The target was an Rrf2 family transcriptional regulator from unclassified Chloroflexota, possibly just one domain of it.

Target sequence: MRISTKGEYGIRAMLDLAHHYGEGYIQSSDIAERHQIPENYLCQLLITLRKAGLIRSRRGPQGGHMLSRPPEQISMAAVVIALEGPVAPMSCAQEGIVHDCHLGEACAVREVWLQITEATEKILEETSFRSLLQREKEGLAIRN

Starting binder: DDLDVDEEDSDEEWATGDRQREERMAPVANLTGGDAERLRREAMQAFIDEYNEWFKPVKKRHEARKAERRARRAQ

Structure prediction before any mutation:
């Protein structure tokens, strides 16, 4: 599975907001500088995340963005789905899609892709932004 | 209130960013050696500068559409 630039940057932005949860609204320019994201790309990302209910935004010079709820209540799955859509390695593994497979072994191959999809969804659903922050702290502690 | 309704423009903006990033990063992505990290950082900054410059007329168009939409709602 390969994640797009949109997904990668969106996860970085959400992780940054999780780091600053409780500090009020965070400006997009600060996020962009910290994570080497083009600010204009980031601004469009943040609109998508707001529409999905994952962040709150406030206009004006003192405005910015913040998580809509605590990091432990936001899963990595919610962010990936908002930015990438349903998780599936192939179109035939997506729910509700009638597929005409050219392999002649459609049922067996499709079953494997469905298992991969379910496993991926489970991992993403079980990974909160709180747990991502904790993993990051442990990684920094190991390197220091 | 929801202020954005032109999602087709967003698809082109995503695609342009993906292409620009890939073009800048592909030559340096798998480099090794003492300069590899520096070269990747420089390529990433070049991508950032390129995307922001490309986006200027797009941003102007977005702001014009928002202002026009707000003016219509005030009538």
């Amino acid at each position: 599975m390969r994640i797009s630039t949109k997904g990668e940057y969106g996860i970085r932005a959400m992780l940054d907001l999780a780091h600053h949860y409780g500090e009020g609204y965070i400006q997009s320019s600060d996020i962009a500088e910290r994570h080497q994201i083009p600010e204009n790309y980031l601004c469009q990302l943040l609109i998508t995340l707001r529409k999905a209910g994952l962040i709150r935004s406030r206009r004006g010079p003192q405005g910015g963005h913040m998580l809509s709820r605590p990091p432990e209540q936001i899963s990595m799955a919610a962010v990936v789905i908002a930015l990438e859509g349903p998780v599936a390695p192939m179109s035939c593994a997506q729910e509700g899609i009638v597929h005409d497979c050219h392999l002649g072994e459609a049922c067996a191959v499709r079953e494997v892709w469905l298992q991969i999809t379910e496993a991926t969804e489970k991992i993403l659903e079980e990974t909160s932004f709180r747990s991502l922050l904790q993993r990051e702290k442990e990684g920094l502690a190991i390197r220091n | 209130d929801d202020l954005d309704v032109d999602e087709e423009d967003s698809d082109e903006e995503w695609a342009t960013g993906d292409r620009q990033r890939e073009e800048r990063m592909a030559p340096v992505a798998n480099l090794t050696g003492g300069d590899a990290e520096r070269l990747r950082r420089e390529a990433m900054q070049a991508f950032i500068d390129e995307y922001n410059e490309w986006f200027k007329p797009v941003k102007k168009r977005h702001e014009a559409r928002k202002a026009e939409r707000r003016a219509r709602r005030a009538q």

All structures were computed rather than measured, as was each verdict on whether a mutation strengthened binding, weakened it or left it alone.

Step 1 made R21A in the starting binder, the first template, and came out far behind in the prediction. From the binder's first helix, R21 had formed a salt bridge with target E8, hydrogen-bonded to T5 and lain against T5 and Y9, despite the like charge of target R12 nearby. Alanine has neither the reach nor the charge for this, and the variant could not be placed reliably on the target.

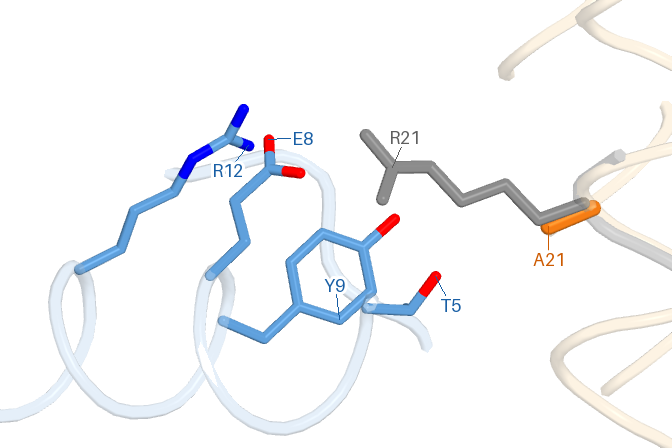
R21A beside target T5, E8, Y9 and R12, with the old side chain in gray, the new one in orange and target residues in blue. Only one of the repeated predictions is pictured each time, with dashes for its possible hydrogen bonds; the text follows the consensus of the predictions, so the two can differ.

Step 2 combined D2F+L3E+M44Q, and predicted affinity was higher. In the binder's N-terminal loop, D2 had only grazed target R50, whereas F2 rested against S57, R58 and R59, where long arginine side chains can offer a ring some surface. Position 3 traded a faint contact with target R59 for one with R50. On the second helix, M44 had leaned on target Q36; glutamine there hydrogen-bonded to the Q36 backbone and to Y9. This step alone could not apportion the credit, and all three mutations entered the template.

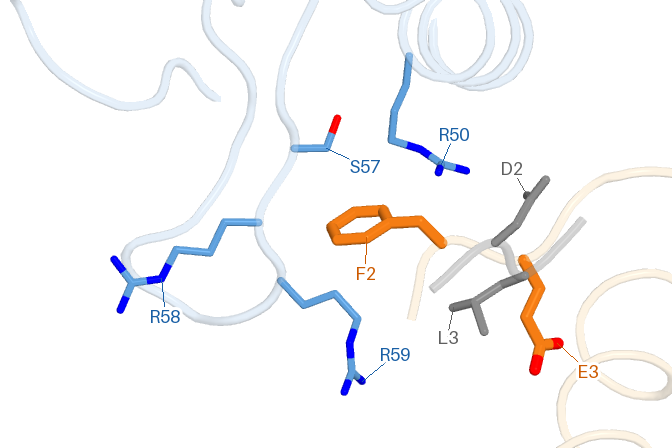
D2F and L3E with target R50, S57, R58 and R59.

With E3R+N52H+F55P, step 3 fell far behind the template in the prediction and gave no dependable binding mode. Binder E3 had been marginal, but on the second helix N52 had hydrogen-bonded to target N40 and F55 had lain against it. Proline tends to disrupt a helix, which made it a plausible cause, though its effect was not separated from the others.

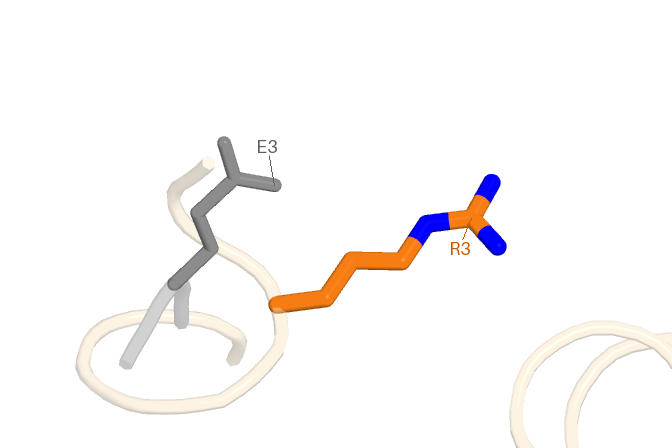
E3R, with no target residue near enough to be drawn.

Step 4 tried F47M, for which predicted affinity was much lower. The phenylalanine, on the binder's second helix, had sat against target Y9 and P38, both good partners for an aromatic ring. Methionine is also hydrophobic, yet the complex became uncertain, suggesting that the flat, rigid shape mattered.

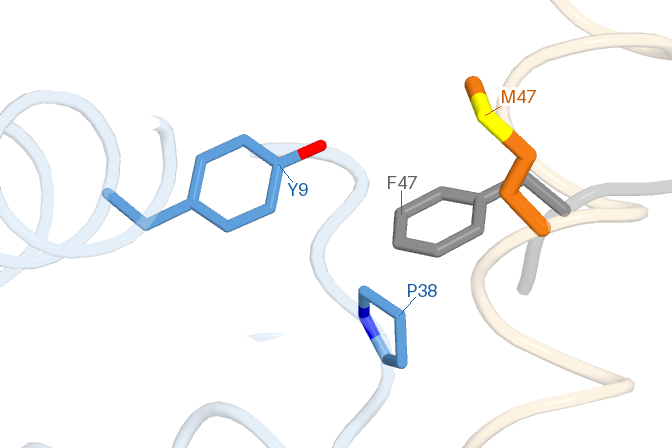
F47M next to target Y9 and P38.

In step 5, E3L+G17M+F55S came out well behind in the prediction, without a trustworthy placement. Binder E3 had brushed target R50, and G17, in the first helix, had brushed Y41. Methionine may have crowded the space left by glycine, while serine removed the ring that had covered target N40. Either could have contributed.

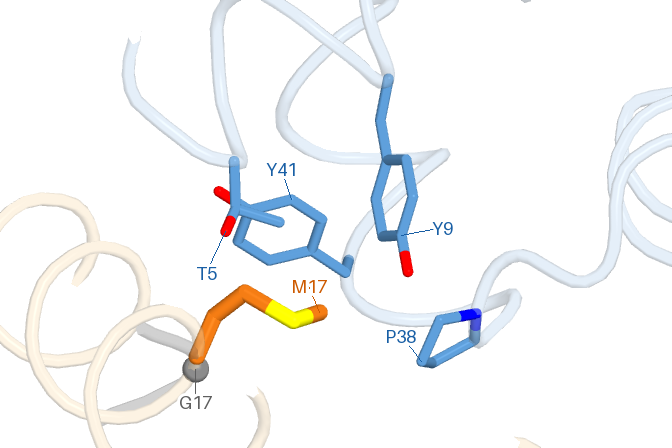
G17M among target T5, Y9, P38 and Y41.

R21I, in step 6, lowered predicted affinity sharply. In this template the binder's arginine hydrogen-bonded to both target T5 and Y9 and kept its salt bridge to E8. Isoleucine offered more nonpolar surface than alanine but could make none of these polar links, and the model found no convincing way to dock it.

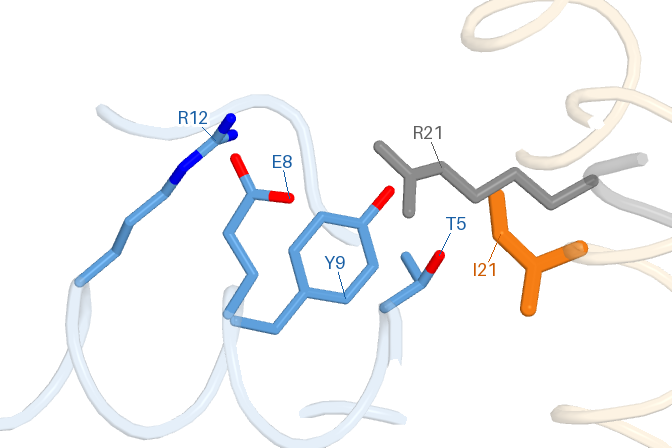
R21I with target T5, E8, Y9 and R12.

Step 7 introduced F47D, and the prediction put it far behind. A short, charged side chain replaced the binder ring that had met target Y9 and P38, and no reliable complex emerged. Aspartate is costly to shield from water, but since methionine had also fared badly, loss of the ring was the simpler shared explanation.

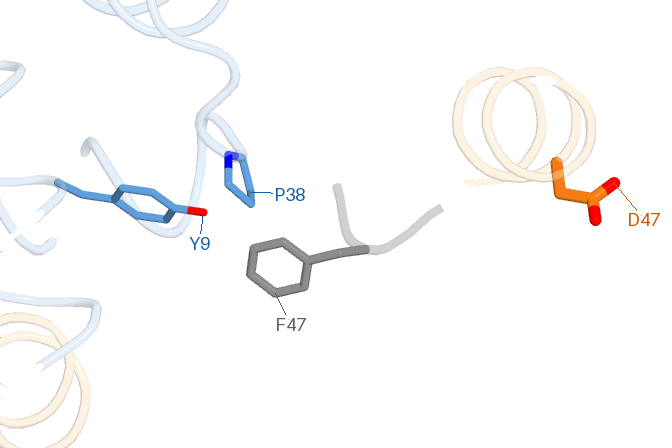
F47D beside target Y9 and P38.

For Y51L, step 8, predicted affinity was far lower. Binder Y51, one helical turn beyond F47, had spread across target P38, N40 and Y41. Leucine kept the hydrophobic character but probably could not cover so broad a patch, and the binder's position was left in doubt.

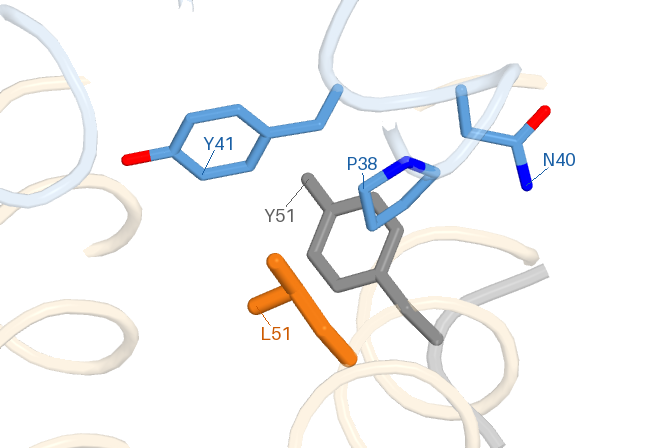
Y51L facing target P38, N40 and Y41.

Step 9 changed the same binder residue with Y51D and also finished far behind in the prediction, with no settled binding mode. Aspartate could in principle accept a hydrogen bond from target N40, but it offers little surface to P38 or Y41. With neither a nonpolar nor an acidic substitute tolerated, the site appeared to need a large ring.

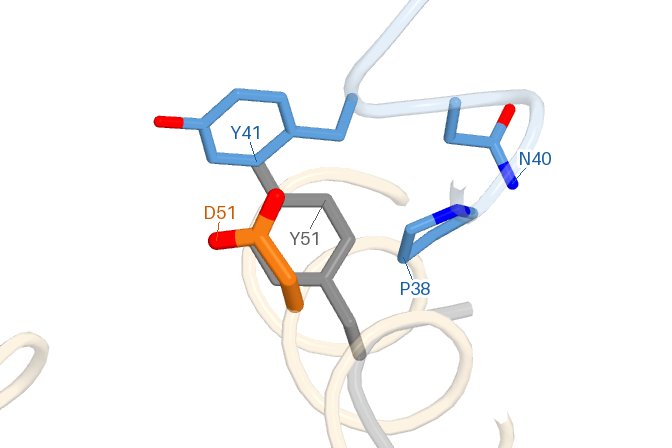
Y51D with target P38, N40 and Y41.

Step 10 was R21M, and predicted affinity dropped steeply. Methionine resembles the long, flexible stalk of the binder's arginine and might have lain along target T5 and Y9, yet it could not be docked with confidence. That pointed to the missing guanidinium group, which had supplied the hydrogen bonds and paired with target E8.

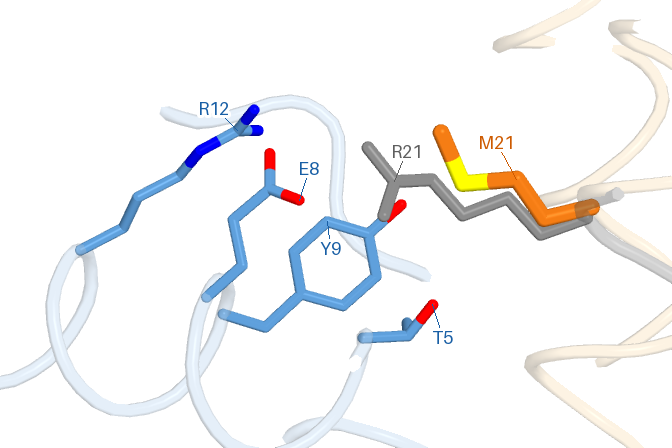
R21M near target T5, E8, Y9 and R12.

The prediction placed step 11, E13T+F55L+K59N, far behind the template, and the arrangement of the two chains was uncertain. Binder E13, in the first helix, had lightly touched target Y41 and Q44, and binder K59, in the second, had just reached N40. F55 had made the firmest contact, against target N40, so losing its ring was a reasonable suspect. As in steps 3 and 5, however, other mutations accompanied that loss.

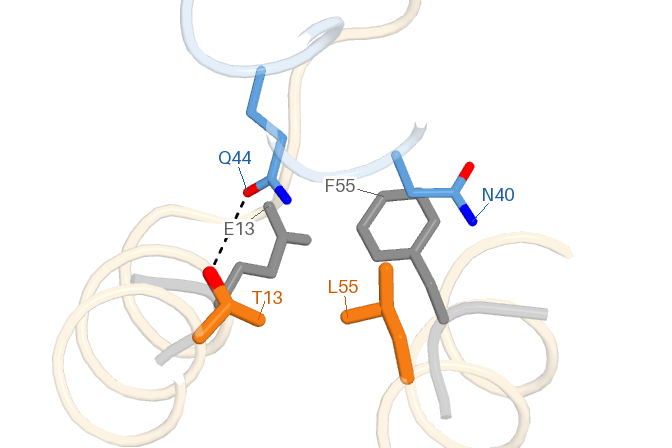
F55L and E13T with target N40 and Q44.

Step 12 applied Q44M to the binder, and predicted affinity was lower. Restoring the original methionine exchanged the hydrogen bonds to target Y9 and the Q36 backbone for simple contact with Q36. This isolated one mutation from step 2 and showed that the glutamine helped in the model, probably because its amide suited those polar groups. The separate worth of F2 and E3 remained unknown.

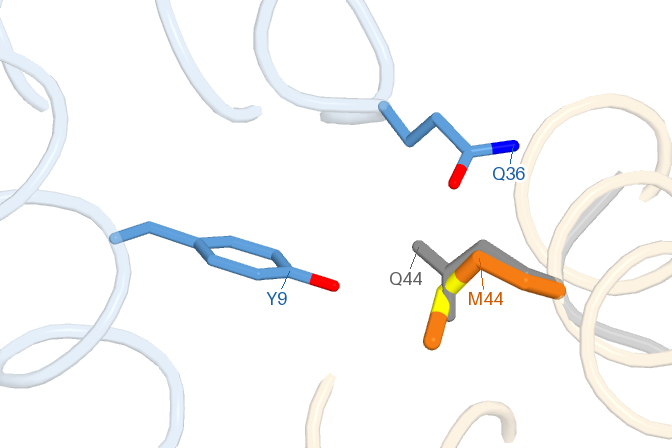
Binder Q44M beside target Y9 and Q36.

D4N, in step 13, left predicted affinity about the same. Neither aspartate nor asparagine at this position in the binder's loop kept up any contact with the target, so removing the charge had little to act on. The template retained D4.

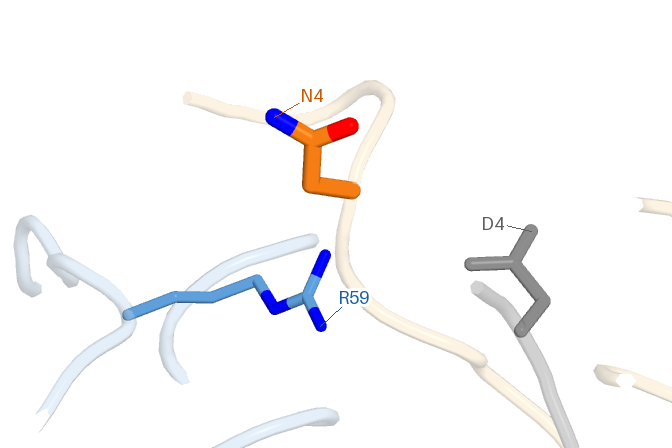
D4N in the vicinity of target R59.

Step 14 made F55Y and came out ahead in the prediction. The binder's ring stayed against target N40, and the added hydroxyl allowed a hydrogen bond to target Q44. The binder's loop also gained contacts: D6 met target I47, the E7 backbone hydrogen-bonded to target Q44, and binder E8 formed a salt bridge with target K51. Meanwhile binder D18 lost its hydrogen bond to target T5. The benefit may therefore have come from this wider adjustment as well as from the hydroxyl, and Y55 joined the template.

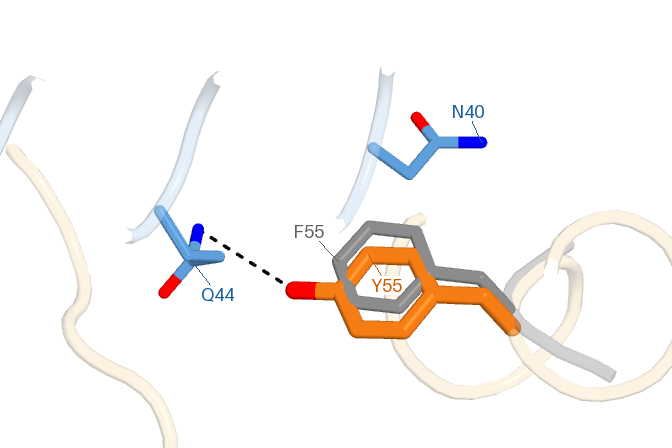
F55Y with target N40 and Q44.

Step 15 repeated R21I on the updated template, and predicted affinity was much lower. This time the binder could be placed, with isoleucine still lying against target T5 and Y9. The hydrogen bonds to those residues and the salt bridge to target E8 were gone. Nonpolar contact alone seemed insufficient, even with the like-charge encounter with target R12 removed.

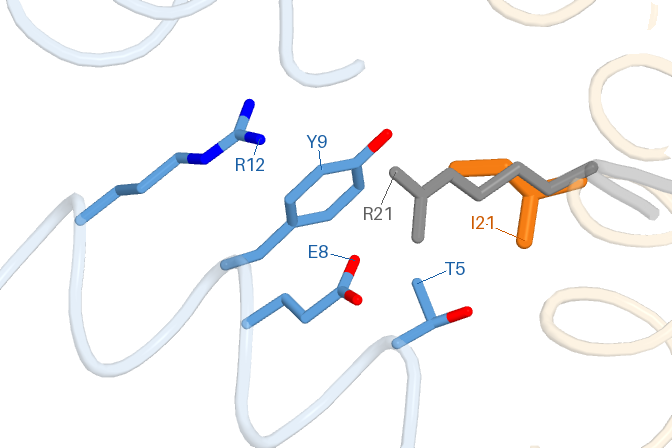
R21I alongside target T5, E8, Y9 and R12.

With I48V, step 16 came out roughly level in the prediction. On the binder's second helix, isoleucine had touched target Q36 and P38; valine touched I37 and P38, while binder Q44 picked up contact with Q36. A slightly smaller branched side chain apparently served equally well. I48 stayed in the template.

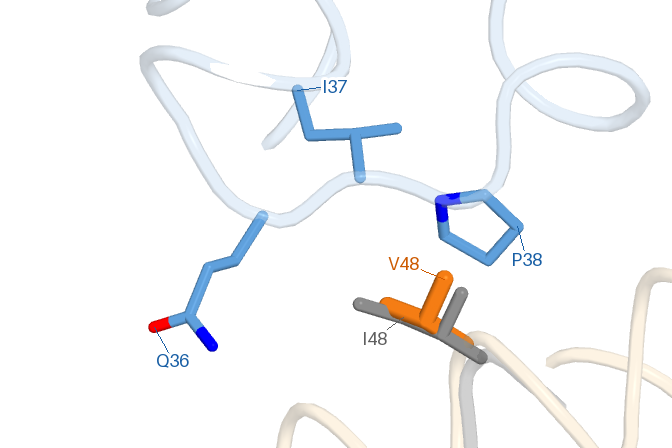
I48V against target Q36, I37 and P38.

Step 17, D18G, fell a long way behind in the prediction and yielded no credible complex. In the template, this aspartate on the binder's first helix hydrogen-bonded to target Y41. Glycine removed that bond and also tends to loosen helices, so the loss could have reflected the contact, the stability of the helix, or both.

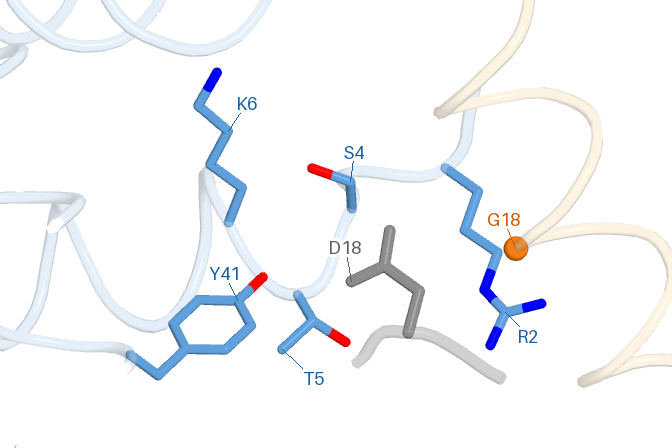
D18G with target R2, S4, T5, K6 and Y41.

For D9N, step 18, predicted affinity was higher. Before and after the mutation, this residue of the binder's loop lay against target Q44 and hydrogen-bonded to it through the backbone. The contacts therefore did not explain the gain, though a neutral amide may have eased repulsion within a very acidic loop. N9 was carried into the template.

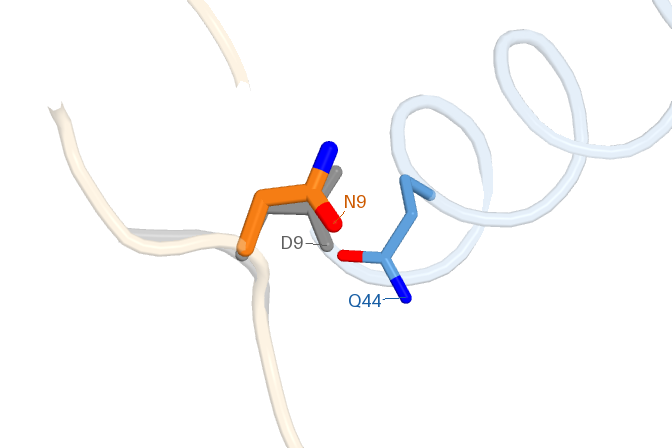
Binder D9N next to target Q44.

Step 19 put Q44R into the binder, with little change in predicted affinity. Glutamine had hydrogen-bonded to target Y9 and the Q36 backbone. Arginine gave up the Y9 bond but both lay against Q36 and hydrogen-bonded to it, and binder I48 gained contact with target I37. Set beside the result for methionine, this suggested that the position benefited from a long side chain able to form hydrogen bonds. The template kept glutamine.

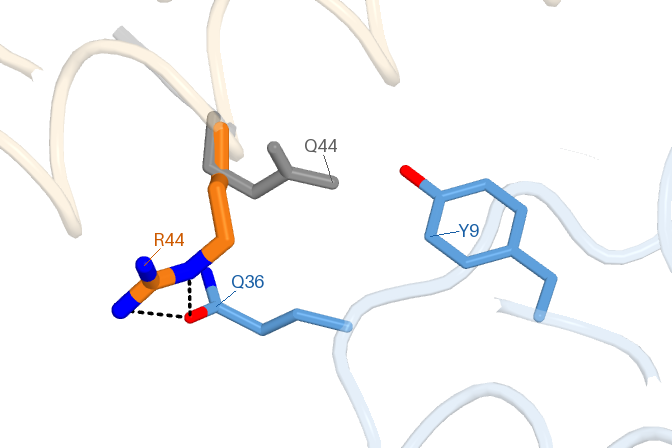
Binder Q44R with target Y9 and Q36.

The best design overall was the template from step 18, carrying D2F+L3E+D9N+M44Q+F55Y. It came out far ahead of the starting binder in the prediction, and its interface was modelled with confidence.

Final binder: DFEDVDEENSDEEWATGDRQREERMAPVANLTGGDAERLRREAQQAFIDEYNEWYKPVKKRHEARKAERRARRAQ

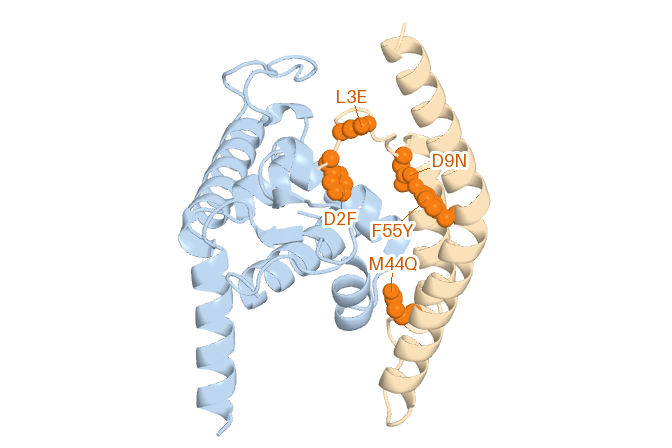
The whole final complex, with the target in pale blue, the binder in pale orange and side chains that differ from the start as orange spheres.

Against this target, the predictions favored arginine at binder position 21, paired with target E8 and hydrogen-bonded to T5 and Y9. They also favored aromatic rings along the second helix: F47 against target Y9 and P38, and Y51 across P38, N40 and Y41. At position 55, tyrosine did better than phenylalanine beside target N40, although its hydrogen bond to target Q44 did not persist in the final model. Binder position 44 preferred glutamine or arginine to methionine near target Q36, and position 48 accepted isoleucine or valine against P38. In the first helix, D18 was worth keeping for target Y41. Binder W14 lay against target K6, Y41, Q44 and L45 but was never varied.

The binder's loop extended the modelled interface, with F2 against target R50 and S57 to R59, D6 and E8 pairing with target R50 and K51, and the backbones of E7 and N9 bonding to target Q44. Of these positions only 9 was tested alone, and there asparagine was favored over aspartate.

The changes to avoid, according to the predictions, were nonpolar replacements for binder R21, aliphatic or acidic replacements for F47 and Y51, and glycine at 18. Every variant without a ring at 55 also fared badly, though always in company with other mutations.